User: The target is a bacterial gamma-glutamylcyclotransferase AIG2-like domain-containing protein: MTAATVYLFSYGTLQDKAVQLANFGRELSGSADAMPGYEQSWVEITDPDVLATSGKTHHPILRPGSENSAPISGTVFQITPEELAAADSYEVSDYKRVSVVLQSGIEAWVYVSA

The starting design is a nanobody: QVQLVESGGGLAKPGGSLRLSCVATGTSSRFTNAGWYRQAPGKDRELVAEINIGGRTNYADSVKGRFTISRDDAKNAVYLQMSDLKSEDTAVYYCNINFMKLYRGQFYLLSYWGQGTRVTVSS

How does it sit?

Expert: It leans mostly on CDR3. Numbering each chain sequentially, the binder's Met100 and Phe107 lie against the target's Val19 and Asn23, Leu102 meets target Tyr95 and Tyr111, and Lys101 pairs with target Asp47. All structures and binding outcomes here are predictions from modelling, not measurements.

User: The first trial changes Arg104 to Lys and Phe107 to His, both in CDR3. Arg104 touches target Val43, His59 and Ile61, while Phe107 lies among target Leu14, Val19, Asn23, Ala87 and Tyr111. Is complex formation favoured or disfavoured?

Expert: Favoured, as predicted, so both changes enter the parent sequence, the best design so far. Lys104 hydrogen-bonds to target His59 and the Glu44 backbone. His107 keeps a backbone bond to target Thr13 and adds a hydrogen bond to the Ala87 backbone. A polar ring may suit that pocket, but neither change is isolated.

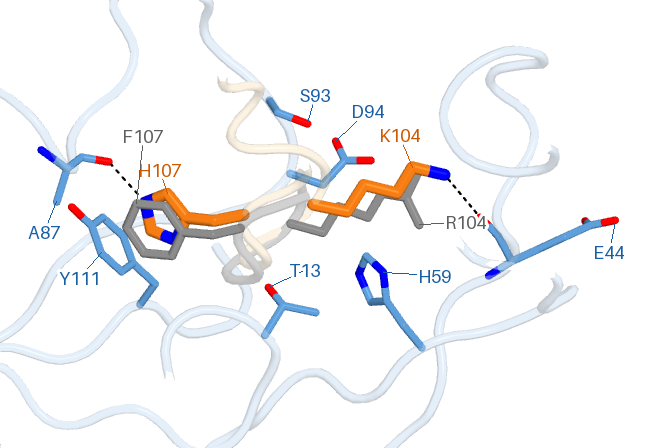
Arg104 to Lys and Phe107 to His, with old side chains gray, new ones orange, and target residues including Thr13, Glu44, His59 and Ala87 blue. Only one of the repeated predictions is pictured each time, with dashes for its possible hydrogen bonds; the text follows the consensus of the predictions, so the two can differ.

User: What verdict would you give Thr32 to Tyr with Leu110 to Asn? Thr32 in CDR1 touches target Ala22, and Leu110 in CDR3 covers target Asp49, Val50 and Thr53.

Expert: Very unfavourable; predicted binding drops sharply, and no reliable pose emerges. Tyrosine may crowd the target's helix, or asparagine may be too polar to replace leucine.

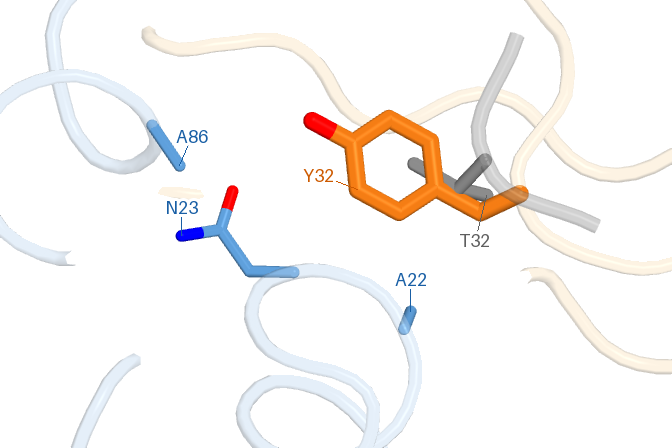
Thr32 to Tyr, with target Ala22, Asn23 and Ala86.

User: Would Asn33 to Asp with Leu110 to Pro be a step backward? Asn33 in CDR1 only grazes target Ala22, and Leu110 has the contacts just described.

Expert: Yes, modelled binding worsens greatly, with no trustworthy placement. Proline could distort CDR3. Both double changes that remove Leu110 fare badly, suggesting it matters, though their partners may contribute.

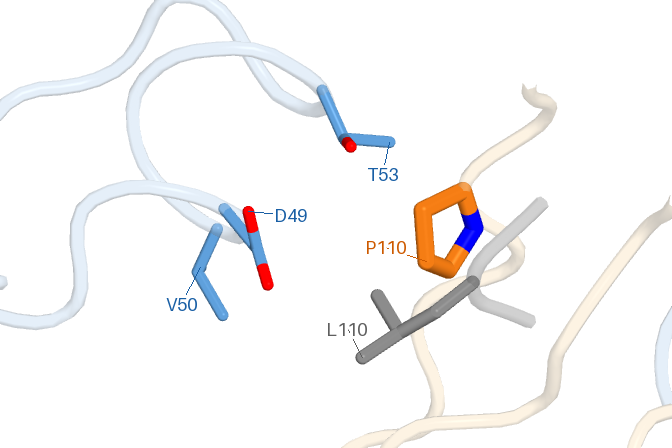
Leu110 to Pro, with target Asp49, Val50 and Thr53.

User: Ser29 in CDR1 brushes target Tyr90 and Glu91. Is the Ser29 to Thr variant worse at binding than the parent sequence?

Expert: No, they are predicted to be comparable. Threonine rests on target Tyr90, but this peripheral contact seems to add little, and serine stays.

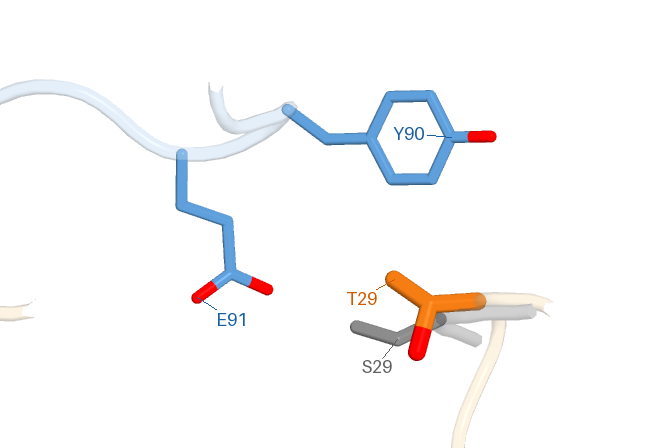
Ser29 to Thr, with target Tyr90 and Glu91.

User: Its neighbour Ser28 makes no consistent target contact. Briefly, what is the expected effect of Ser28 to Gly?

Expert: Essentially no effect is expected. Glycine makes no lasting contact either, so little is probably at stake. The change is not kept.

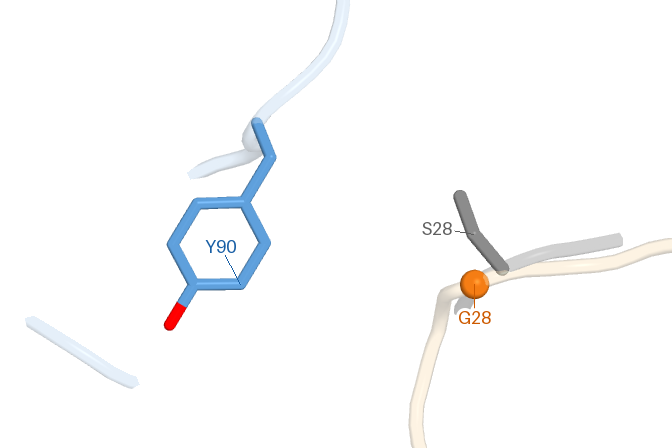
Ser28 to Gly, with target Tyr90.

User: Does binding survive Asn33 to Ile intact, given the asparagine's faint contact with target Ala22?

Expert: Yes, intact in the prediction, though no better. Isoleucine settles against target Ala22, apparently too small a gain to matter. Asn33 remains.

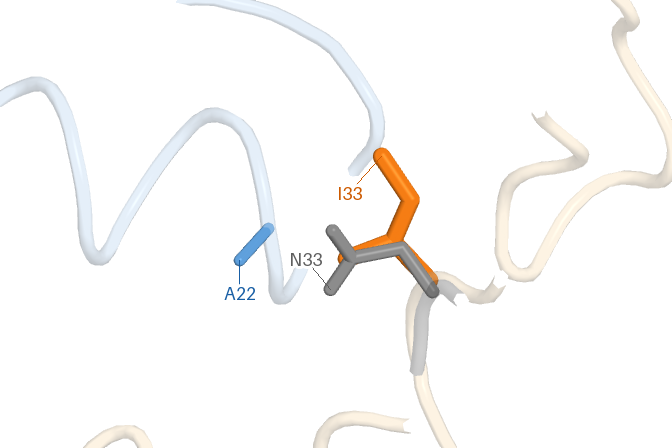
Asn33 to Ile, with target Ala22.

User: Met100 in CDR3 lies on target Val19, Ala22 and Asn23. Does Met100 to Ile favour or disfavour complex formation?

Expert: The model favours it, and Ile100 joins the parent sequence. It touches the same residues, so the contacts alone do not explain the gain. A stiffer, branched hydrophobic side chain may lose less freedom on meeting the helix.

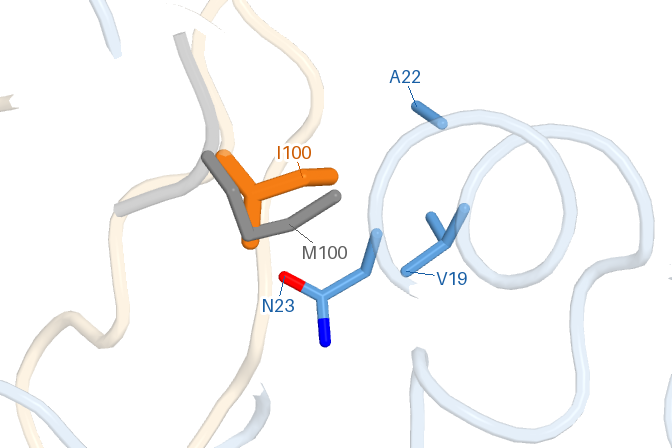
Met100 to Ile, with target Val19, Ala22 and Asn23.

User: What is your verdict on Lys104 to Leu? The lysine touches target Val43 and hydrogen-bonds to target Glu44 and His59.

Expert: Unfavourable; computed binding goes down, so lysine stays. Leucine lies against target His59 and Ser113 without those hydrogen bonds. With target Glu44 and Asp94 nearby, losing the positive charge may also hurt.

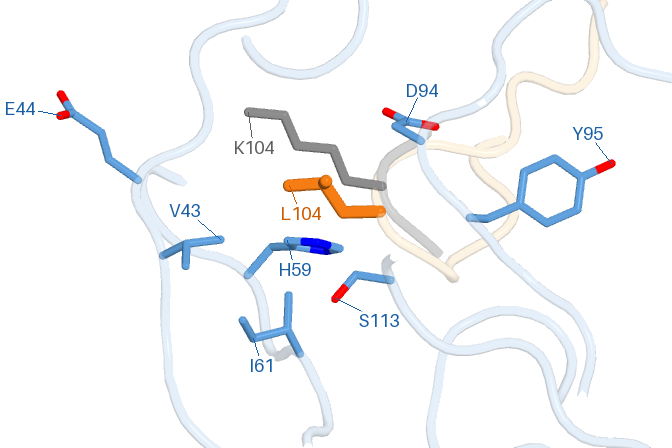
Lys104 to Leu, with target Val43, Glu44, His59, Asp94 and Ser113.

User: Would Thr32 to Ser, at the contact with target Ala22, be a step backward?

Expert: No, a predicted step forward, and it is carried on. Serine still touches target Ala22 and now hydrogen-bonds to its backbone. The binder's Arg30 also gains bonds to target Asn23, and Ser28 to target Glu91. Dropping the methyl group may let CDR1 sit closer.

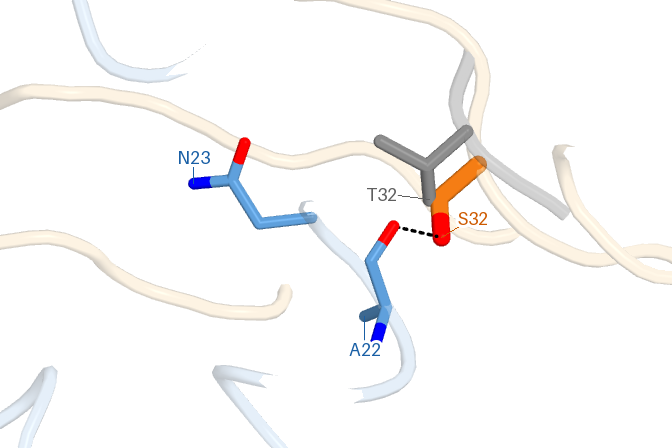
Thr32 to Ser, with target Ala22 and Asn23.

User: This trial combines Arg56 to Ser with Lys104 to Leu. Arg56 in CDR2 skims target Gly25, and Lys104 still engages target Val43, Glu44 and His59. Is the variant worse than the parent sequence?

Expert: Yes, far worse in the prediction. Ser56 has no stable contact, and Leu104 hardly reaches target Val43 and Pro60. Leucine alone cost less earlier, hinting that Arg56 helps, but the parent sequence has changed since then.

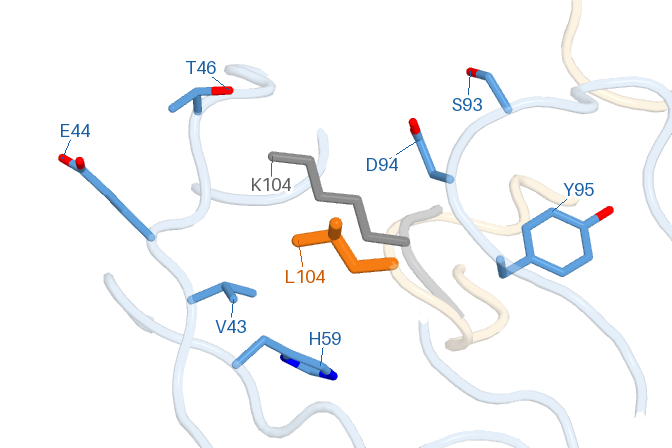
Lys104 to Leu, with target Val43, Glu44, His59 and Asp94.

User: Arg30 in CDR1 hydrogen-bonds to target Asn23 and the Ala86 backbone. In short, what should Arg30 to Tyr do?

Expert: It is expected to diminish binding, so arginine stays. Tyrosine finds no regular partner, and the bonds from the binder's Ser28 and Ser32 disappear too. The ring probably cannot replace arginine's flexible reach and multiple hydrogen-bond donors.

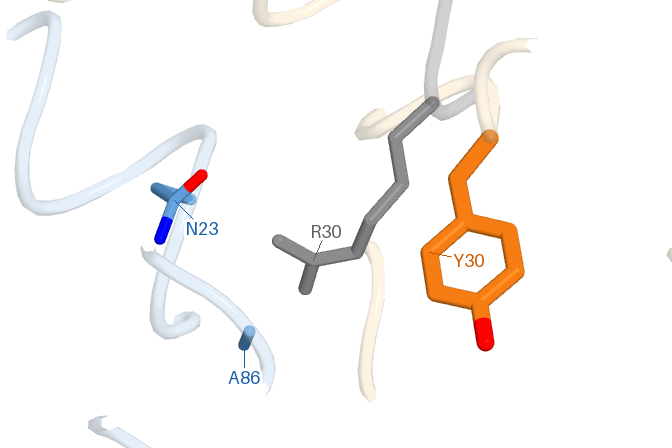
Arg30 to Tyr, with target Asn23 and Ala86.

User: Tyr103 in CDR3 touches target Ile45, Asp47, Val50 and His59 and hydrogen-bonds to target Thr46 and Asp47. Does binding survive Tyr103 to Arg?

Expert: Yes, and it is predicted to improve, so Arg103 enters the parent sequence. It forms a salt bridge with target Asp47 and touches target Val92. Charge pairing on this acidic surface plausibly outweighs the ring's lost contacts. The interface also shifts: the binder's Asn52 meets target Gly25, while Arg30 releases target Asn23.

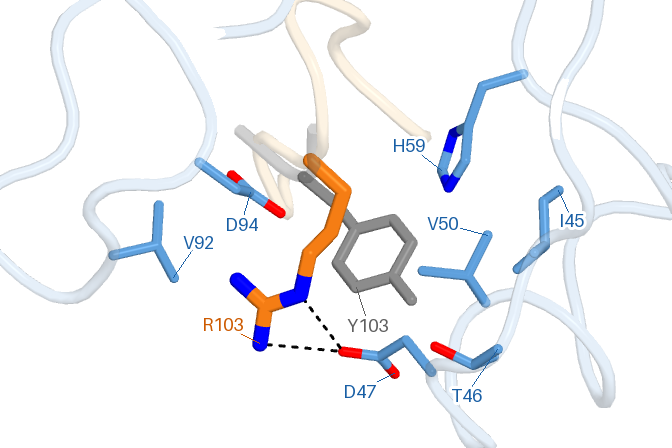
Tyr103 to Arg, with target Ile45, Thr46, Asp47 and Val92.

User: Lys104 now lies along target Val43, His59, Ile61 and Asp94, its backbone bonding to Asp94. Is complex formation favoured by Lys104 to Gln?

Expert: Disfavoured, according to the model. Glutamine keeps the backbone bond and touches target His59 and Asp94, but loses Val43 and Ile61. Being shorter and neutral, it likely offers less reach and less attraction to the aspartate.

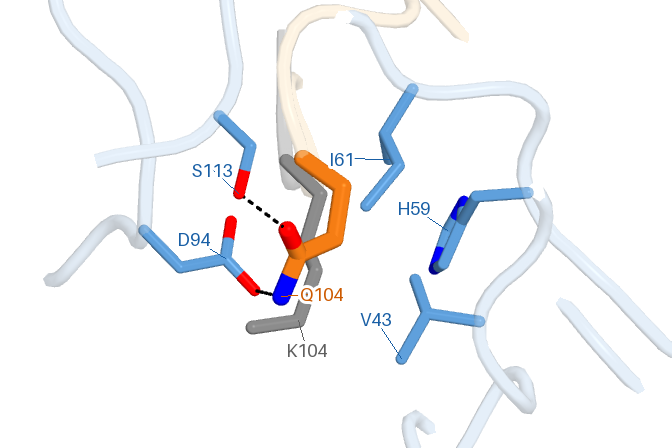
Lys104 to Gln, with target Val43, His59, Ile61 and Asp94.

User: How would you judge Tyr108 to Glu? This CDR3 ring sits among target Thr13, Ile45, Val50 and His59, hydrogen-bonding to the histidine.

Expert: Strongly unfavourable; predicted binding plunges, and the pose becomes uncertain. Glutamate probably cannot fill this partly hydrophobic site, and it brings negative charge toward an already acidic region.

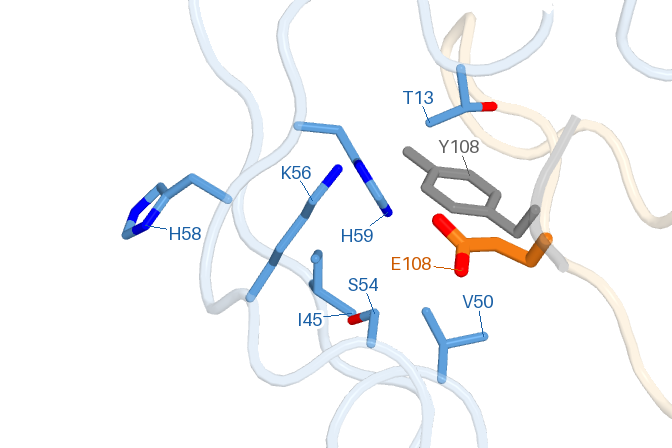
Tyr108 to Glu, with target Thr13, Ile45, Val50 and His59.

User: Would Ile100 to Ser with Gln106 to Leu set the binder back? Ile100 covers target Val19, Ala22 and Asn23, while Gln106 in CDR3 hydrogen-bonds to target Tyr11 and the Thr13 backbone.

Expert: Yes, a long way in the prediction, which yields no dependable complex. Serine gives up hydrophobic bulk, and leucine cannot make glutamine's side-chain hydrogen bonds. Either or both could be responsible.

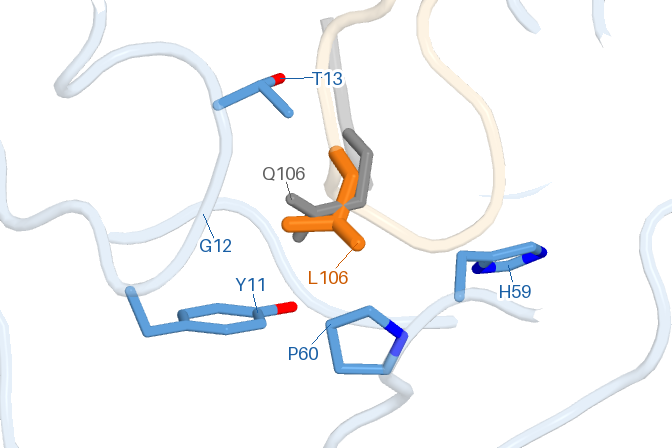
Gln106 to Leu, with target Tyr11, Thr13 and Pro60.

User: Is a Lys104 to Tyr variant worse than the parent sequence, whose lysine spans target Val43, His59, Ile61 and Asp94?

Expert: Yes, computed binding is much worse. Tyrosine makes plenty of contacts, reaching target Ile45, Asp47 and Val50 and bonding to the Thr46 and Asp47 backbones. However, the binder's Tyr108 loses target Ile45, and Gln106 loses its bond to target Tyr11. The ring seems to disturb its neighbours as well as removing a charge.

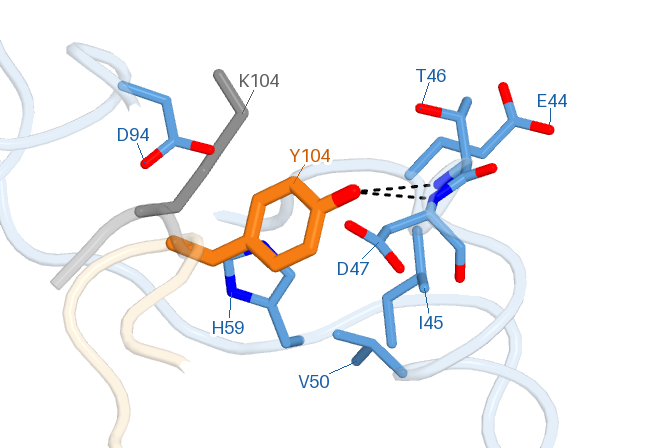
Lys104 to Tyr, with target Ile45, Thr46, Asp47, Val50 and Asp94.

User: What is the expected effect of Lys104 to Ser, starting from those same lysine contacts?

Expert: It is expected to diminish binding greatly. Serine hydrogen-bonds to target Asp94 and touches His59 but misses Val43 and Ile61, and the binder's Gln106 and Tyr108 suffer the same losses as before. A short hydroxyl apparently cannot replace a long, charged side chain.

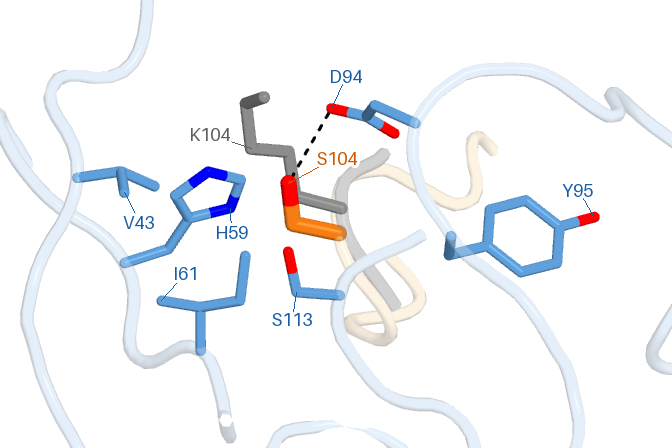
Lys104 to Ser, with target Val43, His59, Ile61 and Asp94.

User: Lys101 in CDR3 forms salt bridges with target Asp47 and Asp49. Does binding come through Lys101 to Arg intact?

Expert: Yes, predicted binding is about unchanged. Arginine keeps both bridges and also touches target Val50, suggesting that charge matters more than which residue supplies it. Lysine is retained.

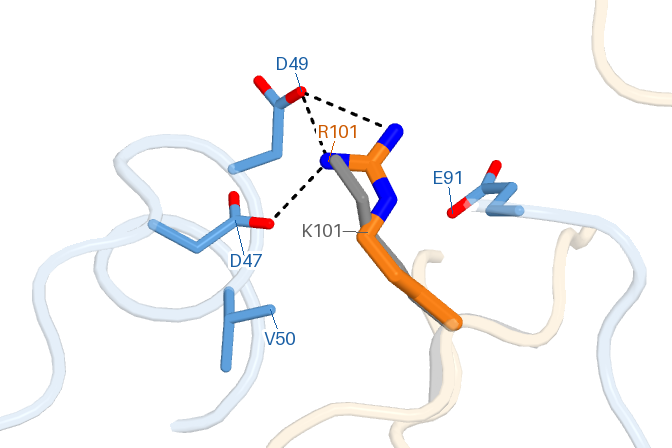
Lys101 to Arg, with target Asp47, Asp49 and Val50.

User: Does Lys104 to Arg favour or disfavour complex formation, compared with lysine against target Val43, His59, Ile61 and Asp94?

Expert: Neither; modelled formation is essentially unaffected, and lysine stays. Arginine keeps target His59 and Asp94 and hydrogen-bonds to target Ser113. Either long, positive residue seems to serve. This hints that His107 drove the first trial's gain, although the surrounding sequence now differs.

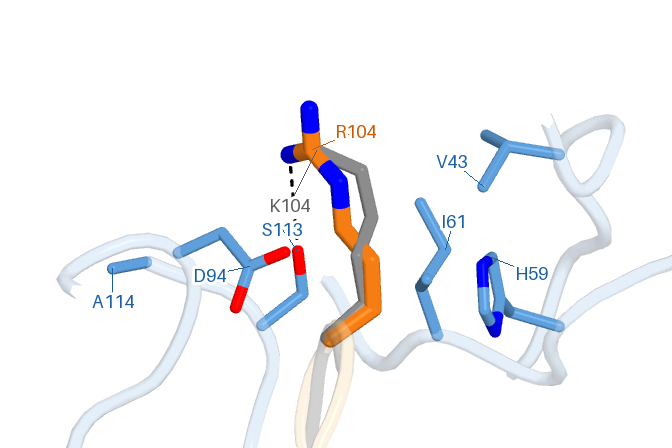
Lys104 to Arg, with target His59, Asp94 and Ser113.

User: Which design comes out best overall?

Expert: The one carrying Thr32 to Ser, Met100 to Ile, Tyr103 to Arg, Arg104 to Lys and Phe107 to His. It is predicted to bind far better than the start, with a confidently modelled interface.

Its sequence is: QVQLVESGGGLAKPGGSLRLSCVATGTSSRFSNAGWYRQAPGKDRELVAEINIGGRTNYADSVKGRFTISRDDAKNAVYLQMSDLKSEDTAVYYCNINFIKLRKGQHYLLSYWGQGTRVTVSS

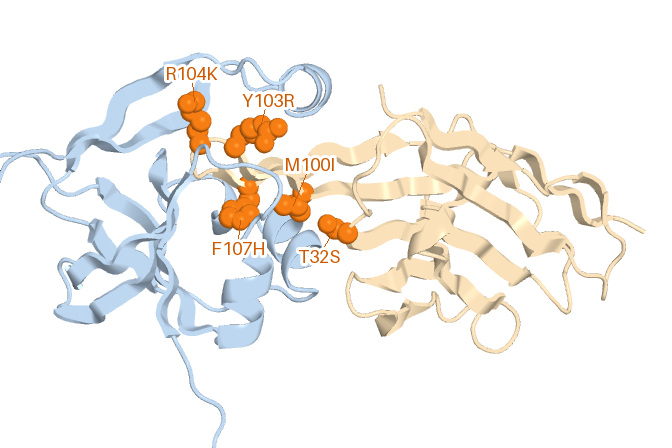
The whole final complex, with the target pale blue, the binder pale orange and side chains that differ from the start as orange spheres.

User: What does this target want from a binder?

Expert: The predictions favour a CDR3 with positive side chains facing the target's acidic residues: lysine or arginine at 101 for Asp47 and Asp49, arginine at 103 for Asp47, and lysine or arginine at 104 beside His59 and Asp94. Every uncharged replacement tried at 104 lowers predicted binding, even one rich in contacts.

They also favour isoleucine at 100 against the target's Val19 helix, tyrosine at 108 by target Ile45, Val50 and His59, and a small serine at 32 beside target Ala22. The binder's Gln106, His107 and Leu110 look worth keeping, though each was changed only alongside another residue. Leu102 rests on target Tyr95 and Tyr111 but is untested.

The modest changes tried at binder positions 28, 29 and 33 make little difference. The predictions argue against tyrosine at 30, glutamate at 108, and combinations that strip out the hydrophobic side chains at 100 or 110.